The starting design is a 69-residue minibinder directed at a ubiquitin-like domain-containing protein from Strongyloidea.

Target: MVHELFFEIVREKQHVFCDAKDTAPVLELKRIVEGVLKIPVTDQVLVRLLDDSTTNFQPLDDKKTLAESGFTVNNAKAQTPAMVALMLRGESTPIIDELSTPPPVPDAMRNEAHSQE

Starting binder: SRAAFLRFLRFIREFAGRRGRGDIIIINEDLAELLEEEFKEDDYDFFRKGKYVLAYNRKTGEEYRFKLQ

The predicted pose of the binder on its target:
């Protein structure tokens, strides 16, 4: 059975949301990026992010399927897409800018003097 | 499945609602059409301007911005 996988492809401040079949090659993700960001496939390097850092990543091989690259329905879910970073040819590590301004709302923690300051 | 795709749309909308204007959220036309349906059900106006789509709620002032390709 073919499964639909869900991705967030990130570079700097750009976040591309897309989906692809697990039988599709990694190259399919590069084609999507080329369509939306106008970066030629030959200039792209895609890596799978293994945690929240930019130092723990796995390069992706264009000719392997997304399933062969380790993406599954359990780690590329619609409600929590798999994280992929886009690098340009010649770069050695992902560049992902800090997200703009999510408000901190830990309800359990709002009962202190923070609300008075 | 369609249910998974609707969960994806919900994630994208929630992600976009938590971002400032510095982050660029890129979706394709198919996702934008489905997001348009969802936003219009919630009383947002949905507007296209160049390569961007905007959802705006006149009562709350809430705004969502997505880049299209």

Every structure and effect on binding here is computed, not measured. The binder's first helix lays Phe8, Phe11, Ile12 and Phe15 around target Phe17, with Phe8 also reaching target Phe6, Cys18, Ala78 and Pro81. The binder's first strand, Ile24 to Ile26, pairs backbone to backbone with target Lys13, His15 and Phe17. Each mutant is made from the best design so far, the incumbent, and compared with it.

## L31F

Is the L31F mutant predicted to bind better than the starting design? No, it is far poorer. Binder Leu31, in the second helix, only grazes target Phe17, and the mutant cannot be placed reliably on the target. The larger ring may crowd the interface or the binder's own core, but the contacts do not settle this.

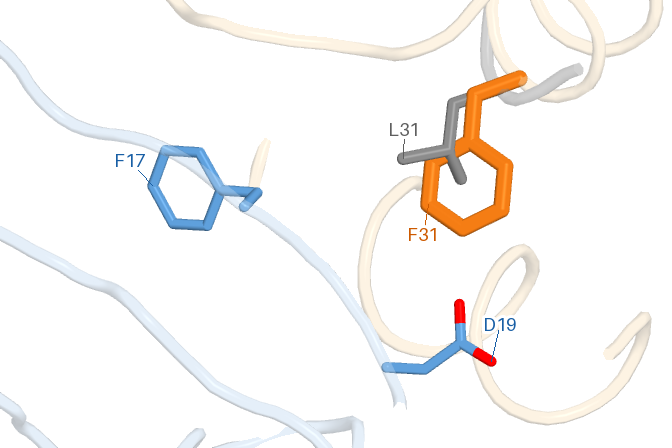
L31F overlaid on the earlier pose near target Phe17 and Asp19, with the old side chain gray, the new one orange and target residues blue. In every panel, a dashed line is a polar contact in that particular model; some don't hold up in repeat predictions, and the text doesn't count them.

## F15M and D23H

How do F15M and D23H affect the modelled bound state? They destabilise it. Binder Met15 keeps the ring's contacts with target His15 and Phe17 and adds Leu99. In the binder's loop, His23 trades aspartate's hydrogen bonds to target Ser100 for bonds to His15 and the Glu98 backbone. With contacts both gained and lost, the cause is unclear.

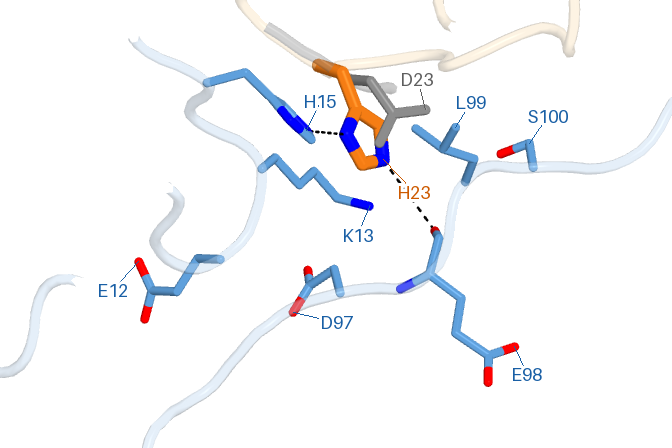
D23H among target Lys13, His15 and Asp97 to Ser100.

## R7W, F15H and Q69E

Is predicted binding preserved, improved or reduced after R7W, F15H and Q69E? Greatly reduced. In the incumbent, Arg7 hydrogen-bonds to target Gln79, Phe15 covers target His15 and Phe17, and Gln69 bonds to the backbone of target Val36. The mutant has no dependable pose, and no single swap can be blamed.

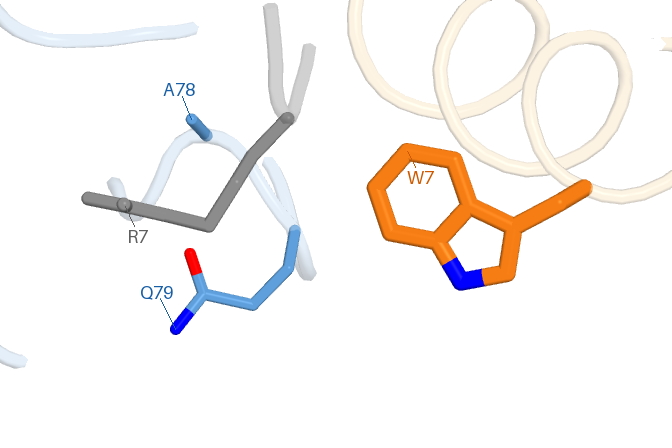
R7W overlaid on the earlier pose beside target Ala78 and Gln79.

## F8L, F11R and I26P

If F8L, F11R and I26P were the only differences, would predicted binding stay the same? No, it would fall steeply. Binder Phe8 and Phe11 both press against target Phe17 and Pro81, while binder Ile26 pairs with the target strand. No clear pose remains. Plausibly the helix misses its rings, and proline lacks the backbone NH that strand pairing uses.

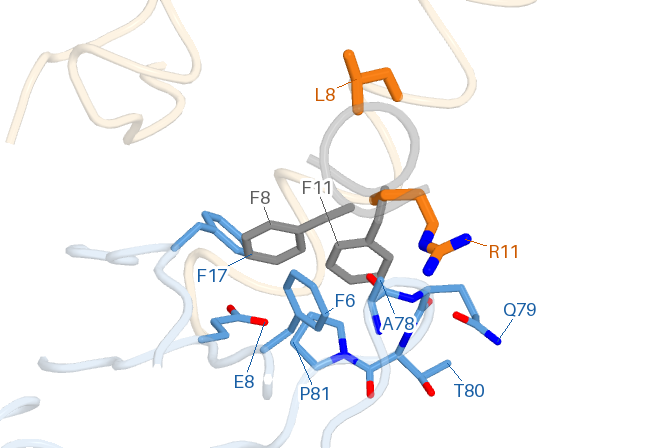
F8L and F11R overlaid on the earlier pose near target Phe6, Phe17 and Pro81.

## Q69I

Is the Q69I mutant expected to outdo the incumbent? No, it is a poorer binder in the prediction. At the binder's C-terminus, isoleucine still touches target Val36 but cannot make glutamine's hydrogen bond to that residue's backbone, which probably explains the loss.

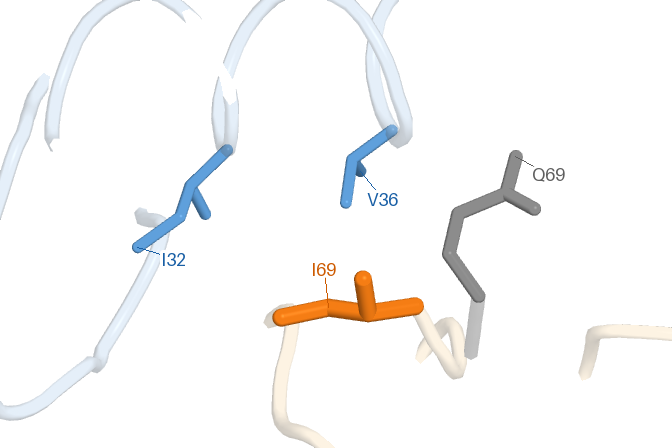
Q69I near target Ile32 and Val36, with the old binder overlaid on the new pose.

## D23N and I26V

What do D23N and I26V do to the computed bound state? They destabilise it severely. Binder Asp23 hydrogen-bonds to target Ser100, and binder Ile26 nestles among target Gln14, Val16, Val36 and Leu37. Removing just a charge and a methyl group leaves no trustworthy pose, a larger effect than these contacts readily explain.

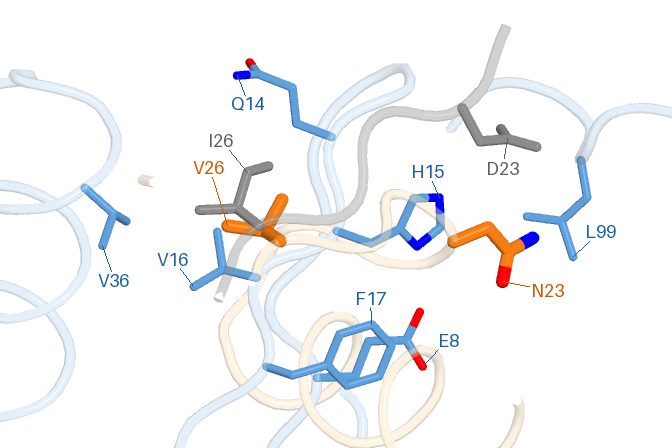
I26V and D23N overlaid on the earlier pose near target Val16, Val36 and Leu99.

## I24Q

Does I24Q preserve, improve or reduce predicted binding? It improves it, and this mutant becomes the incumbent. Binder Gln24 keeps the backbone pairing with target Lys13 and His15. Where isoleucine merely rests against target Gln14, the amide also hydrogen-bonds to it, suggesting that this spot suits a polar partner. The gain comes even though binder Asp23 loses its bonds to target Ser100.

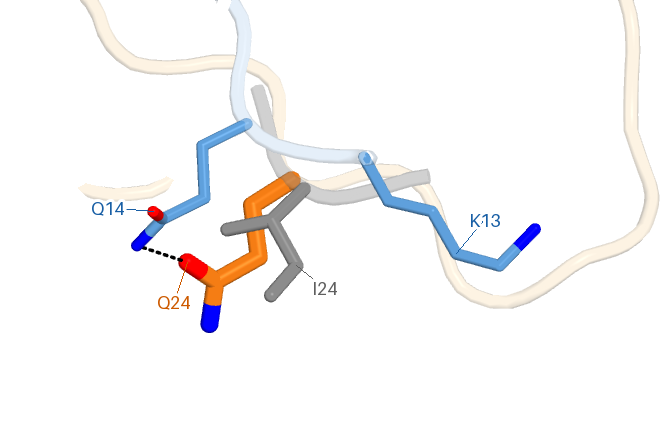
I24Q beside target Lys13 and Gln14.

## F11Y

With F11Y as the only difference, would predicted binding remain the same? No, it would decrease. Binder Tyr11 retains the ring's contacts with target Phe17, Gln79 and Pro81 and adds a hydrogen bond to Glu8. The contacts do not explain the decline, a reminder that a new hydrogen bond guarantees nothing.

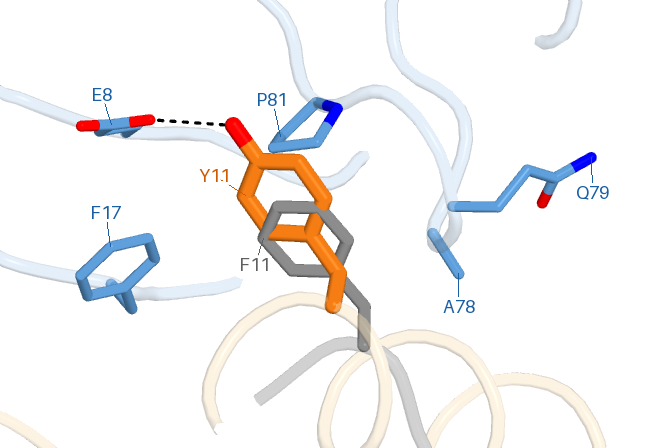
F11Y among target Glu8, Phe17, Gln79 and Pro81.

## L9V and F11Y

Is the mutant with L9V and F11Y a better predicted binder than the incumbent? Yes, and both swaps carry forward. Binder Tyr11 again bonds to target Glu8, while binder Arg7 loses its bond to target Gln79. Since F11Y alone does worse, L9V makes the difference, yet neither leucine nor valine there holds a lasting target contact. It may act indirectly, by changing how the helix sits.

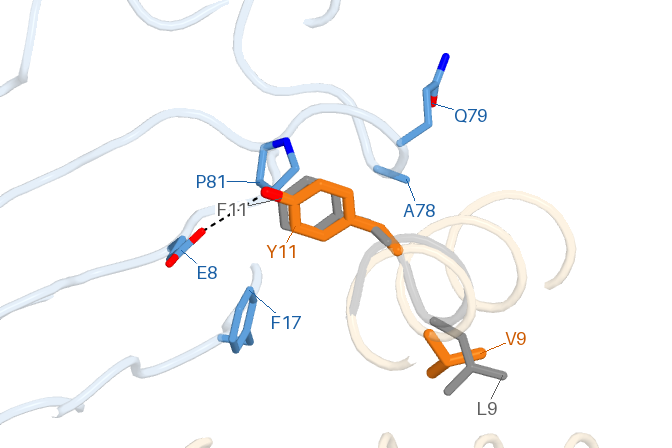
F11Y and L9V with target Glu8, Phe17 and Pro81, the old binder overlaid on the new pose.

## Y11S, R18D and I26V

How does the modelled bound state respond to Y11S, R18D and I26V? It is strongly destabilised, and the binder shifts. Its Ser11 gives up tyrosine's hold on target Glu8, Phe17, Gln79 and Pro81, and its Asp18 loses arginine's faint touch on target Ser100 and Pro102. Binder Val26 keeps the strand contacts. The missing ring is the likeliest cause, though it is not tested alone.

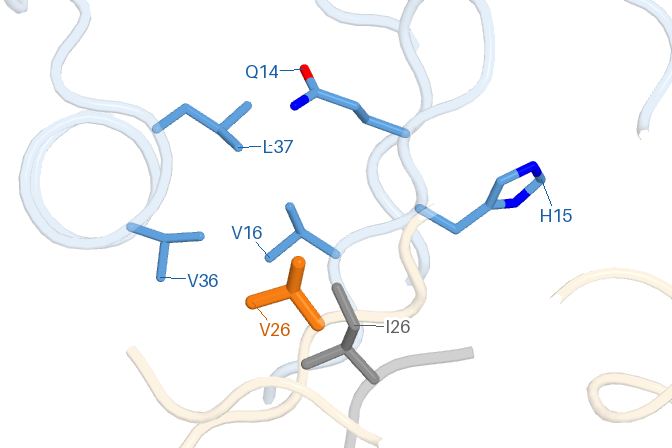
I26V near target Val16, Val36 and Leu37.

## Q24Y

Following Q24Y, is predicted binding preserved, improved or reduced? Reduced. Binder Tyr24 maintains the backbone pairing and still leans on target Gln14, but the hydrogen bond to Gln14 disappears. This supports the idea that the bond matters more here than bulk.

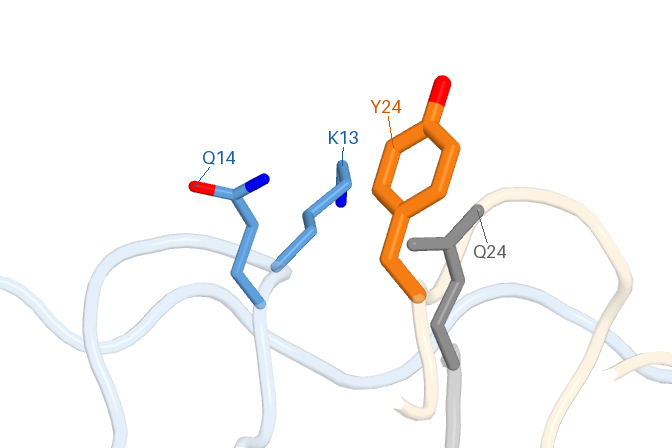
Q24Y beside target Lys13 and Gln14.

## Y11M and I27V

If only Y11M and I27V changed, would predicted binding stay the same? Yes, roughly, so the incumbent stays. Binder Met11 loses the bond to target Glu8 but still covers Phe17, Gln79 and Pro81, suggesting that a long nonpolar chain can stand in for the ring. Binder position 27 skims target Phe17 either way. The pose moves, and binder Asp23 regains a bond to target Ser100.

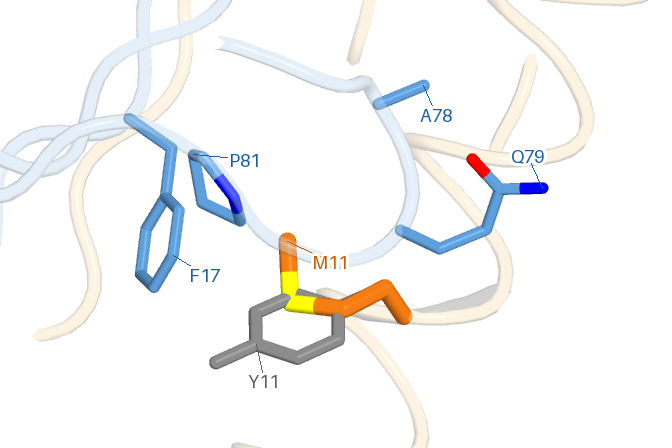
Y11M near target Phe17, Gln79 and Pro81, with the old binder overlaid on the new pose.

## F15V, Q24E and K67R

Do F15V, Q24E and K67R make a better predicted binder? Yes, and this mutant takes over as incumbent. Binder Val15 keeps target Phe17 but leaves Glu8 and His15. Binder Glu24 preserves the strand pairing and the bond to target Gln14, and binder Arg67, unlike lysine, bonds to the backbone of target Val36. In the shifted pose, binder Arg19 touches and hydrogen-bonds to target His15, perhaps using room the ring vacates. Credit belongs to the set.

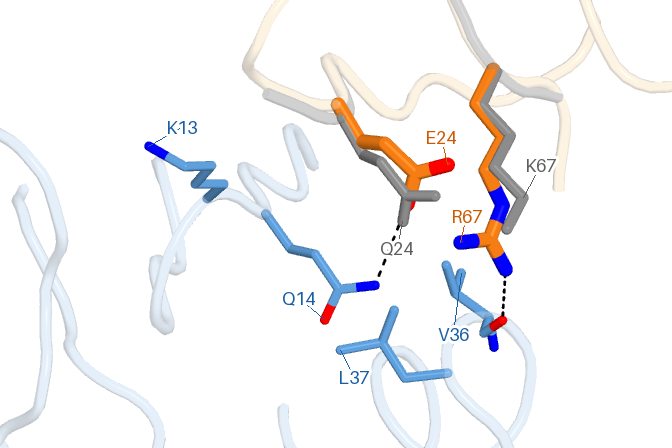
Q24E and K67R with target Lys13, Gln14, Val36 and Leu37, the old binder overlaid on the new pose.

## F8V, E14G and G22A

What is the impact of F8V, E14G and G22A on the computed bound state? It is greatly destabilised. Binder Phe8 spans target Phe6, Phe17, Cys18, Ala78 and Pro81, whereas valine reaches only Ala78. The binder moves, and its Arg19 lets go of target His15 and Asp97. Binder positions 14 and 22 have little or no target contact, so the lost ring is the main suspect, although glycine may also loosen the helix.

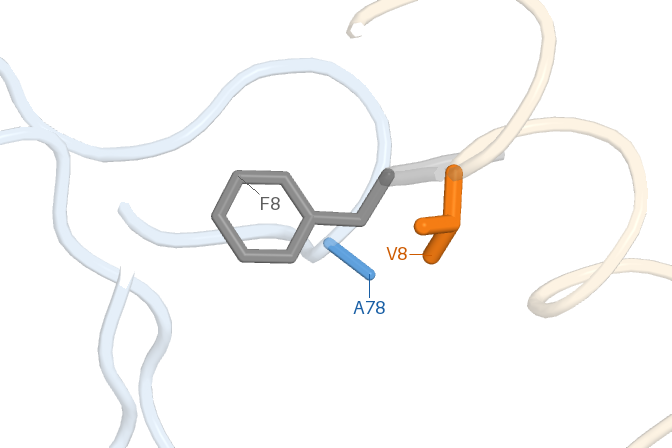
F8V beside target Ala78, with the old binder overlaid on the new pose.

## R7V, R18L and I25L

Do R7V, R18L and I25L leave predicted binding preserved, improved or reduced? Sharply reduced. In the incumbent, Arg7 bonds to target Gln79, Arg18 brushes the target loop around Pro102, and Ile25 lies against target His15 and Phe17. The mutant finds no convincing pose. Leucine may suit the strand less well than β-branched isoleucine, but the swaps cannot be separated.

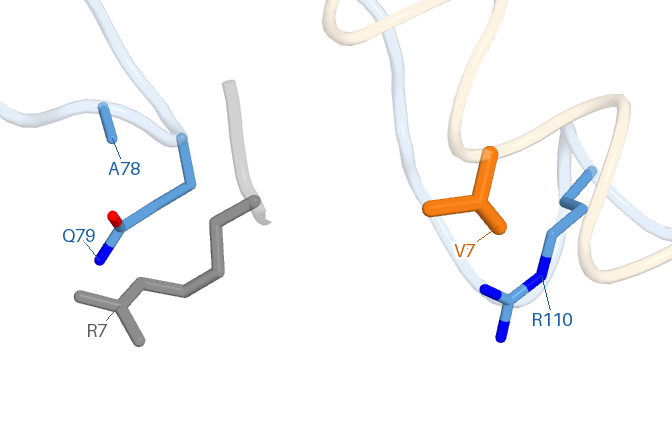
R7V overlaid on the earlier pose near target Ala78, Gln79 and Arg110.

## R7N

Would predicted binding remain the same with R7N alone? Yes, about the same, and the incumbent stays. Binder Asn7 only grazes target Ala78 and Gln79, so arginine's hydrogen bond and packing with Gln79 appear dispensable.

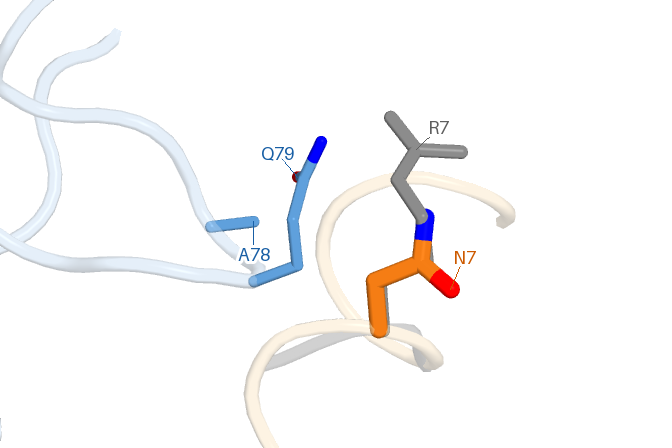
R7N beside target Ala78 and Gln79.

## What this target wants

The best design carries L9V, F11Y, F15V, I24E (by way of glutamine) and K67R. It is predicted to bind far better than the start, with a confidently modelled interface.

Final binder: SRAAFLRFVRYIREVAGRRGRGDEIIINEDLAELLEEEFKEDDYDFFRKGKYVLAYNRKTGEEYRFRLQ

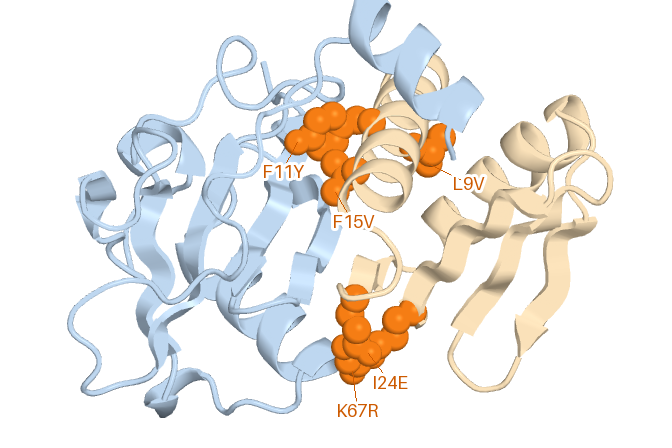
The final complex, with the target pale blue, the binder pale orange and side chains that differ from the start as orange spheres.

The predictions favor a helix that covers the nonpolar patch around target Phe6, Phe17 and Pro81. On the binder, that means phenylalanine at position 8, isoleucine at 12 and a large side chain at 11, where tyrosine helps when accompanied by Val9 and methionine holds level alongside I27V. Valine suffices at 15 in the company of Glu24 and Arg67.

They also favor a binder strand paired with target Lys13, His15 and Phe17, with isoleucines at binder positions 25 and 26 and, at 24, a glutamine or glutamate that can hydrogen-bond to target Gln14. At the edges, the favored design uses Arg19 to reach target His15 and Arg67 to reach the backbone of target Val36.

On the binder, the predictions argue against phenylalanine at 31, tyrosine at 24 and isoleucine at 69. Small side chains at 8 or 11 and proline in the strand also look worth avoiding, though that evidence comes only from combined swaps.